Shaping a helical minibinder for a Streptomyces MalT-like TPR protein

The starting design is a 63-residue minibinder that lays two helices across the largely helical surface of its target, a MalT-like TPR region domain-containing protein from Streptomyces. All structures and binding effects described here are computed rather than measured, and may be mistaken.

Target sequence: MSEEAVEICRRLAVGNPAAYEPNLAHSLTVLAMVAMRWGDLSGALRVTAEAVELYRRRIVTTPTLLPKLHTVLKLQALVLDKLGRPEDAETVRRWLGEDPLPPGSHN

Starting design: MEELFEAFLKNHLYYVKLLEAAPNGGDGNEEIREVIEKLEDQQEDFWEELIEMEEKEEEEEEN

Here is the predicted structure of the unmutated complex.
Amino acid sequence: MSEEAVEICRRLAVGNPAAYEPNLAHSLTVLAMVAMRWGDLSGALRVTAEAVELYRRRIVTTPTLLPKLHTVLKLQALVLDKLGRPEDAETVRRWLGEDPLPPGSHN
Amino acid sequence: MEELFEAFLKNHLYYVKLLEAAPNGGDGNEEIREVIEKLEDQQEDFWEELIEMEEKEEEEEEN
């Protein structure tokens, strides 16, 4: 189901990247949720990373994608927690709560 | 909860299949365009709720 949806969106994005890369990113996020339930946390991390990249390419020209990027980042932080990488998850969560560069960073 | 998640997956697949089947993404057909936009809105509403549900389910599995 989820892999079929991703395959369809990849075909659409090959033909028209500007129109369908956001849909591909959405389908990848759905696939990440399936992978998490399947226990494939490394796979979930990979597909969320791809989804983030696709959304980031389009954010300047299509700002309405920003809430979707935030949703994927929330999911990515959850995956990182479950992988035992809480410092990485915290970094992602700070980006969600602040501008792209956290202004109050203490390192 | 598993039934809700499975319903979301089916809804998402249906939406993507409609995108592929619709001529010019529904351009030139107002009814198809309205259905596509409605499905997009429904999926956005479900995204945040499903993420929150996934967080809850992962906590329970760790118990």

The binder's first helix runs from target Arg37 and Val34 toward Ile8 and Leu12. Its second crosses target His26 and Met33 and reaches the helix bearing Lys68, Thr71 and Leu78. Each mutant is made from, and compared with, the working design, meaning the best one so far.

The first mutant combines Glu40→Phe and Glu44→Trp. Binder Glu40 has no lasting contact, while Glu44 forms a salt bridge with target Lys68. In comparison to the starting design, this binder shows a predicted gain in affinity, and both mutations are kept. Phe40 rests against target His26, and Trp44 settles among His26, Thr29, Tyr55, Lys68, Thr71 and Val72. Binder Asp41 takes over the salt bridge, and Glu48 gains a hydrogen bond to target Thr71. Added aromatic burial probably helps, though this pair cannot apportion the credit.

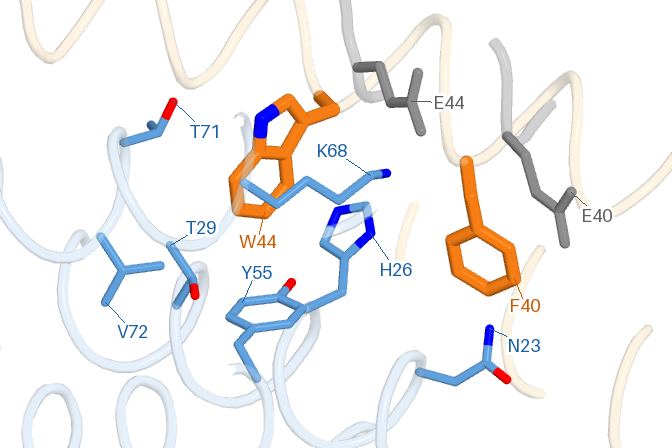
Glu40→Phe and Glu44→Trp near target His26, Thr29, Tyr55 and Lys68, with old side chains gray, new ones orange and target residues blue. In every panel, a dashed line is a polar contact in that particular model; the text follows the consensus of the predictions, so the two can differ.

Consider Glu48→Asp, at the binder residue that hydrogen-bonds to target Thr71. Relative to the working design, predicted affinity is lowered, and Glu48 stays. Aspartate only grazes Thr71, suggesting that the same charge on a shorter side chain lacks the necessary reach.

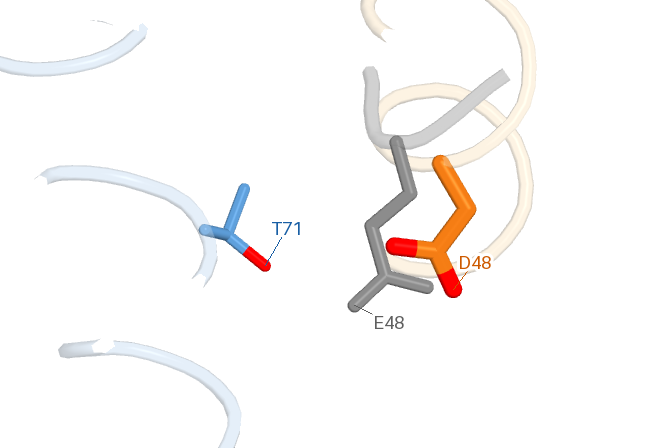
Glu48→Asp beside target Thr71.

Leu19→Gln alters a first-helix residue lying against target Leu12, Tyr20 and Asn23. It is expected to lower affinity and is dropped. Glutamine still touches Tyr20 and hydrogen-bonds to Asn23, but leaves Leu12. The polar bond apparently does not repay the lost hydrophobic contact.

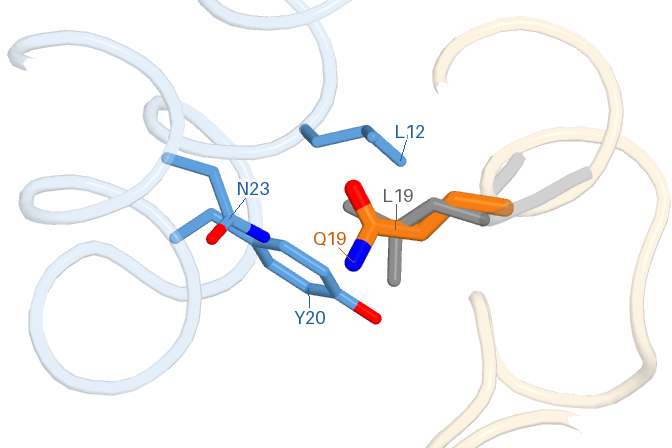
Leu19→Gln among target Leu12, Tyr20 and Asn23.

Glu58→Phe replaces a second-helix residue that touches target Leu78 and pairs with Lys82, but also sits near the like charge of Asp81. Compared with the working design, this mutant gains predicted affinity and takes its place. The ring lies against all three target residues. Relieving repulsion and covering Leu78 plausibly outweigh the lost salt bridge.

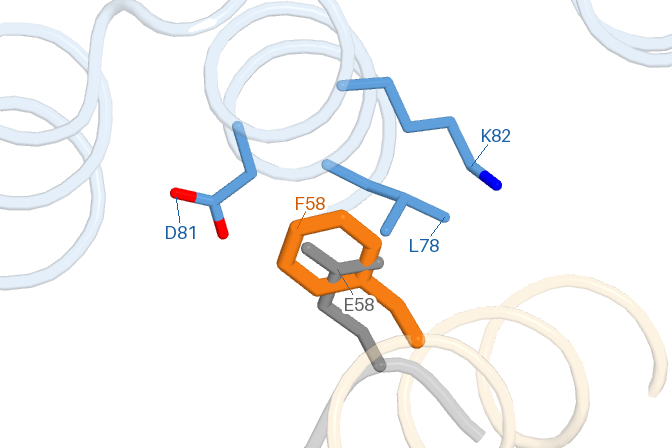
Glu58→Phe with target Leu78, Asp81 and Lys82.

Consider Trp44→Ser, at the binder residue nestled between target His26, Tyr55 and Val72. Modelled affinity falls, so tryptophan remains. Serine touches only target Lys68 and presumably leaves the pocket unfilled. Since binder Phe40 is still present, this mutant shows that Trp44 contributes in its own right.

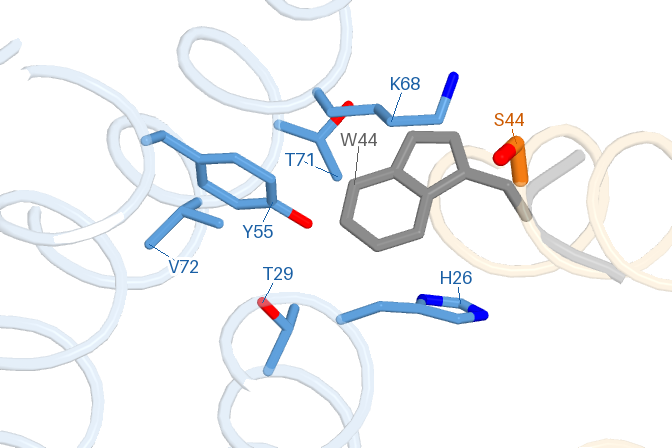
Trp44→Ser with target His26, Thr29, Tyr55, Lys68, Thr71 and Val72.

Arg33→Lys changes a second-helix residue that leans on target Tyr20 and hydrogen-bonds to it. The mutation is expected to lower affinity and is set aside. Lysine makes no persistent contact here, perhaps because its amine is a poorer partner for tyrosine than the broad guanidinium group.

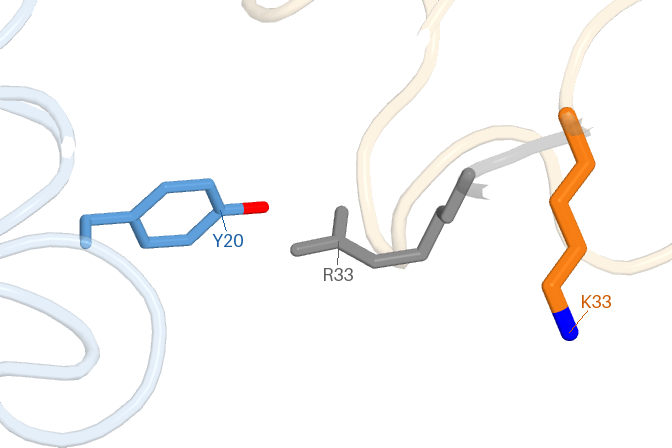
Arg33→Lys beside target Tyr20.

The next mutant joins Phe5→Tyr and Ala22→Leu with Arg33→Lys. Binder Phe5 touches target Val34 and Arg37, Ala22 lies in a loop without stable target contact, and Arg33 engages target Tyr20. Against the working design, this binder shows a predicted gain in affinity, and all three mutations are carried forward. Tyr5 lies along target Arg37, Leu22 finds no regular partner, and Lys33 merely brushes Tyr20, which now hydrogen-bonds to the backbone of binder Gly25. Because Lys33 was unfavorable alone, its companions probably compensate, but the contacts do not clearly show how.

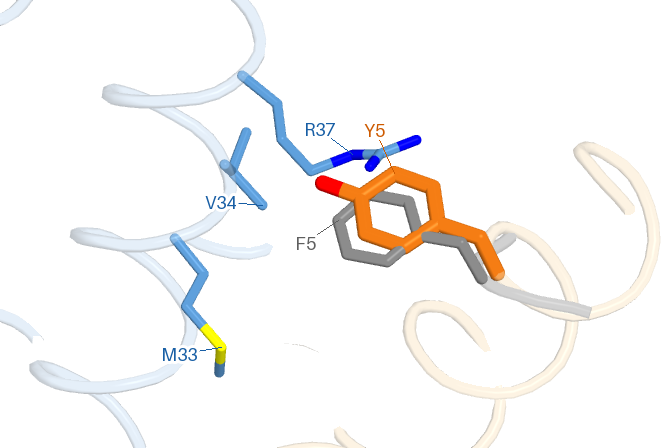
Phe5→Tyr near target Met33, Val34 and Arg37.

Consider Leu9→Tyr with Glu37→Asp. Binder Leu9 touches target Val34, and Glu37 hydrogen-bonds to target Asn23. Predicted affinity is raised, and the pair enters the working design. Tyr9 spans target Met1, Val30 and Val34 and hydrogen-bonds to the backbone of Ser2, while Asp37 preserves the bond to Asn23. Tyrosine's longer reach and polar tip offer a likely explanation, although neither mutation is tested alone.

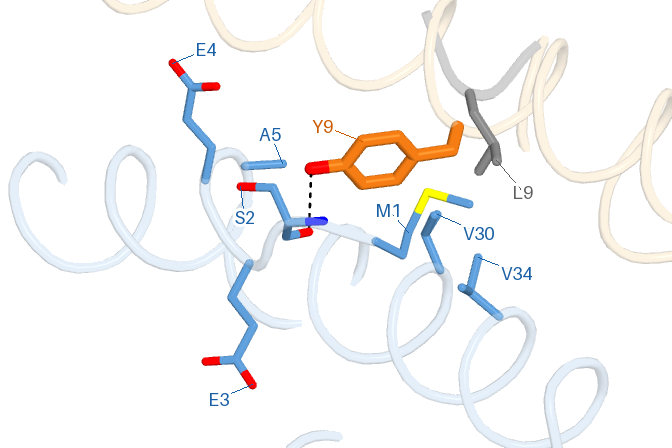
Leu9→Tyr with target Met1, Ser2, Val30 and Val34.

Glu2→Tyr, Tyr5→Ala and Glu20→Arg all fall in the first helix. Binder Glu2 touches target Trp38, Tyr5 covers Met33, Val34, Arg37 and Trp38, and Glu20 meets Ile8 and pairs with Arg11. Together the mutations are expected to lower affinity sharply, and none is retained. Tyr2 and Ala5 have no sustained contacts, while Arg20 stays on target Ile8 and pairs with Glu4 instead. Detachment of the start of the helix may be responsible, but the charge reversal could also contribute.

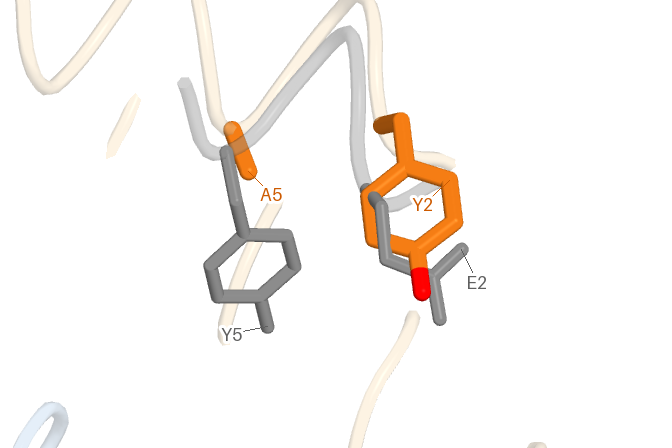
Glu2→Tyr and Tyr5→Ala, with the old binder overlaid on the new pose and no target residue near enough to be drawn.

Glu54→His replaces a second-helix residue that touches target Met36 and forms a salt bridge with Arg37. In comparison to the working design, the mutant shows a large predicted loss of affinity, and Glu54 stays. Histidine contacts target Met36 and Leu78 but, being mostly neutral, cannot replace the charge pair. Binder Met1 also leaves target Arg37, suggesting that the acid helps organize this corner of the interface.

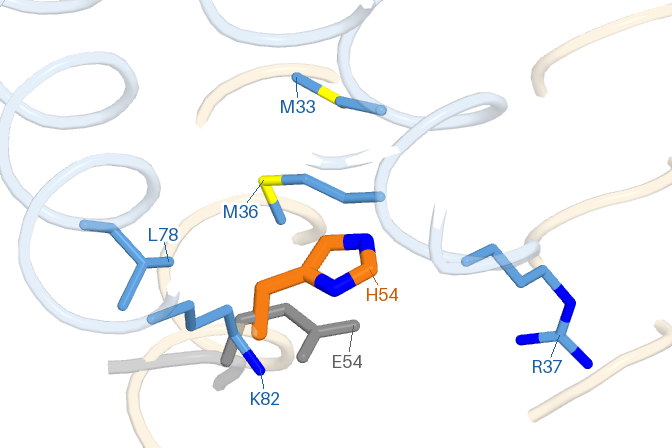
Glu54→His among target Met33, Met36, Arg37, Leu78 and Lys82.

Consider Phe8→Leu, at a first-helix residue that no longer has a consistent target contact. Relative to the working design, computed affinity rises, and the mutation is adopted. Leucine makes no lasting contact either, so the contacts leave the gain unexplained.

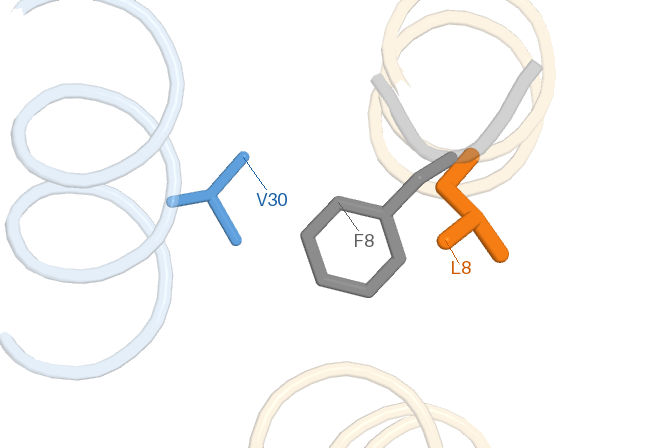
Phe8→Leu near target Val30.

Glu6→Arg and His12→Asn come next. Binder Glu6 touches target Met1 and Trp38, while His12 sits against His26, Ser27 and Val30 and hydrogen-bonds to Ser27. The pair is expected to raise affinity and is kept. Arg6 lies against target Trp38, and Asn12 hydrogen-bonds to both His26 and Ser27 while still touching Val30. A compact amide may suit this polar spot, and arginine often pairs well with aromatic rings, so either could contribute.

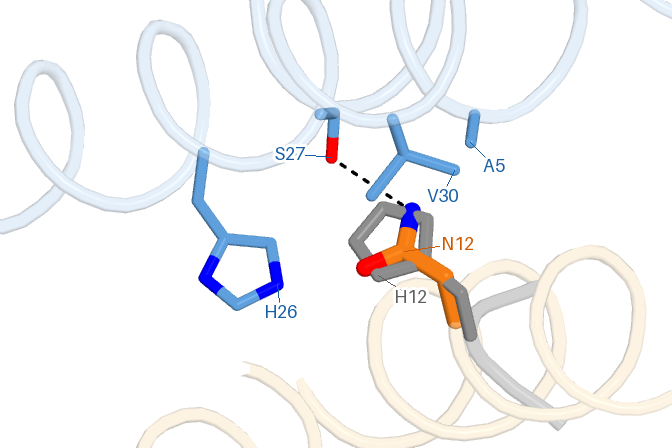
His12→Asn with target Ala5, His26, Ser27 and Val30.

Trp44→Ser is then combined with Trp47→Leu. Binder Trp44 fills the pocket by target Tyr55, and Trp47 covers Val30 and Met33. Compared with the working design, this binder suffers a large predicted loss of affinity and is discarded. Ser44 reaches only target Lys68, while Leu47 meets His26, Thr29 and Val30 but not Met33. Emptying the pocket could account for much of the loss, leaving the effect of Leu47 uncertain.

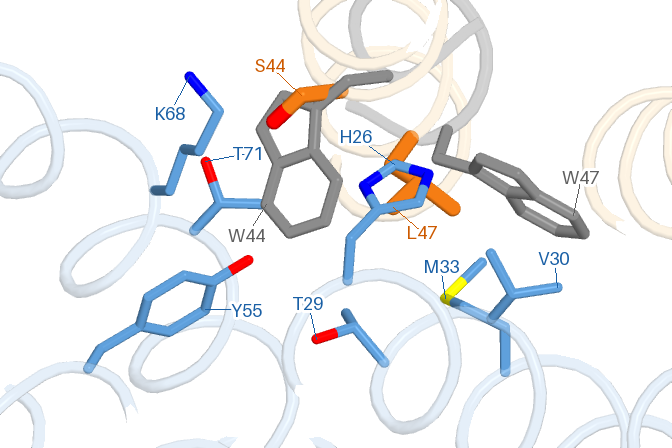
Trp44→Ser and Trp47→Leu with target His26, Thr29, Val30, Met33, Tyr55 and Lys68.

Consider Glu20→Phe with Trp44→Asp. Binder Glu20 touches target Ile8 and pairs with Arg11, and Trp44 occupies its pocket. Predicted affinity drops steeply, and neither mutation is kept. Phe20 lies on target Ile8 and Leu12 but forfeits the salt bridge, while Asp44 only pairs with Lys68. As with the original glutamate at binder position 44, a charge pair seems a poor substitute for a buried ring, though Phe20 may share the blame.

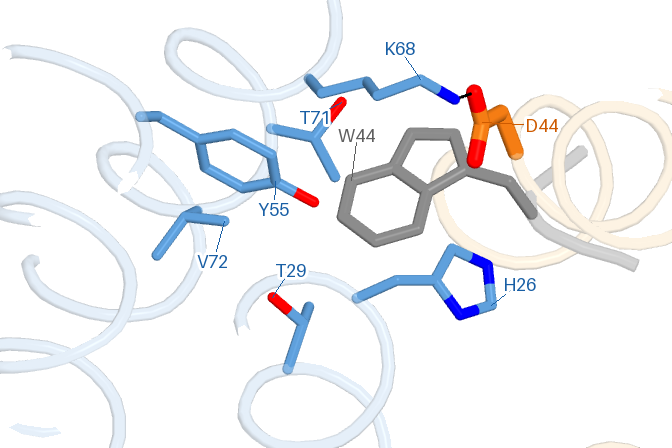
Trp44→Asp with target His26, Thr29, Tyr55, Lys68, Thr71 and Val72.

Arg6→Tyr and Asp37→Tyr alter binder residues that respectively touch target Trp38 and hydrogen-bond to target Asn23. They are expected to lower affinity, and the working design is unchanged. Tyr6 loses hold of Trp38. Tyr37 keeps the bond to Asn23 and rests against it, but binder Leu19 parts from Asn23 and Gly25 from target Tyr20. Crowding there, the lost Trp38 contact, or both may be the cause.

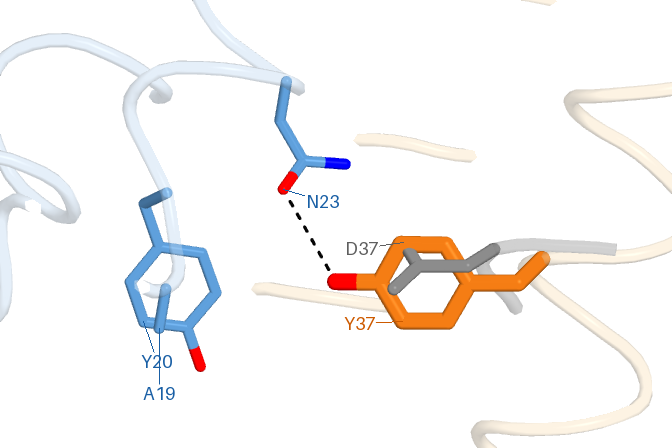
Asp37→Tyr near target Ala19, Tyr20 and Asn23.

Trp44→Ser is made alone again, now in the present working design, where the tryptophan still lies between target His26, Tyr55 and Val72. The mutant shows a large predicted loss of affinity, and Trp44 stays. Serine scarcely reaches target His26 and Lys68, so the mutations adopted elsewhere apparently cannot make up for a vacant pocket.

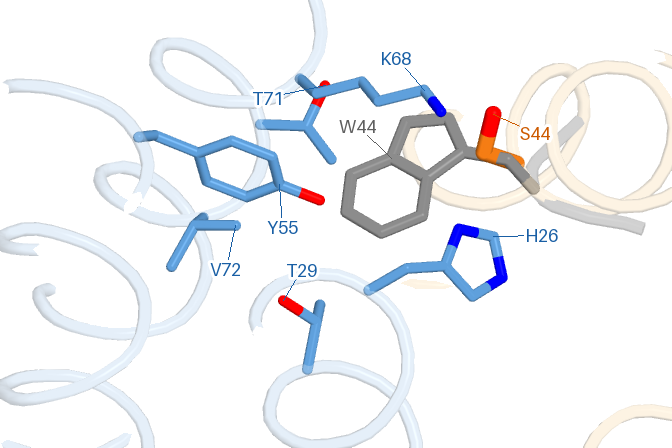
Trp44→Ser with target His26, Thr29, Tyr55, Lys68, Thr71 and Val72.

The best design overall is therefore the one completed by Glu6→Arg and His12→Asn. Its interface is confidently modelled, and its predicted binding is far better than that of the start.

Final design: MEELYRALYKNNLYYVKLLEALPNGGDGNEEIKEVIDKLFDQQWDFWEELIEMEEKEFEEEEN

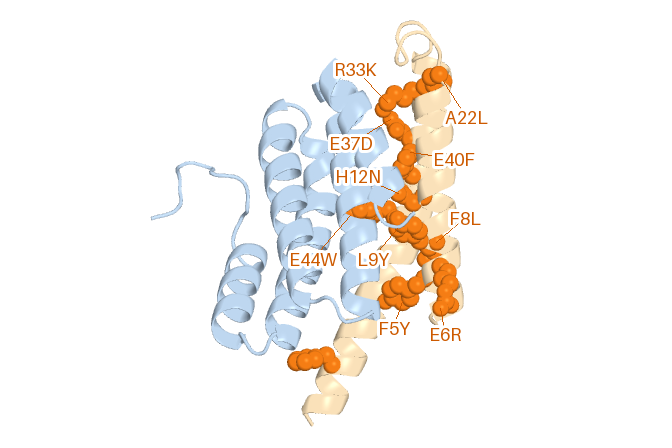
The final complex, with the target pale blue, the binder pale orange and side chains that differ from the start as orange spheres.

The predictions most clearly favor a large aromatic, here tryptophan, at binder position 44, filling the pocket between target His26, Tyr55 and Val72. They also favor an acid at binder position 54 facing target Arg37, phenylalanine at 58 over target Leu78, leucine at 19 beside target Tyr20, and a glutamate at 48 long enough to reach target Thr71. Support for binder Tyr5, Arg6, Tyr9, Asn12, Phe40 and Trp47 is less direct, because those positions change only in combinations.

The changes to avoid, by these predictions, are small or acidic residues at binder position 44, histidine at 54, aspartate at 48 and glutamine at 19. Aromatics appear useful where they find a surface to cover, and risky where they displace an established polar contact.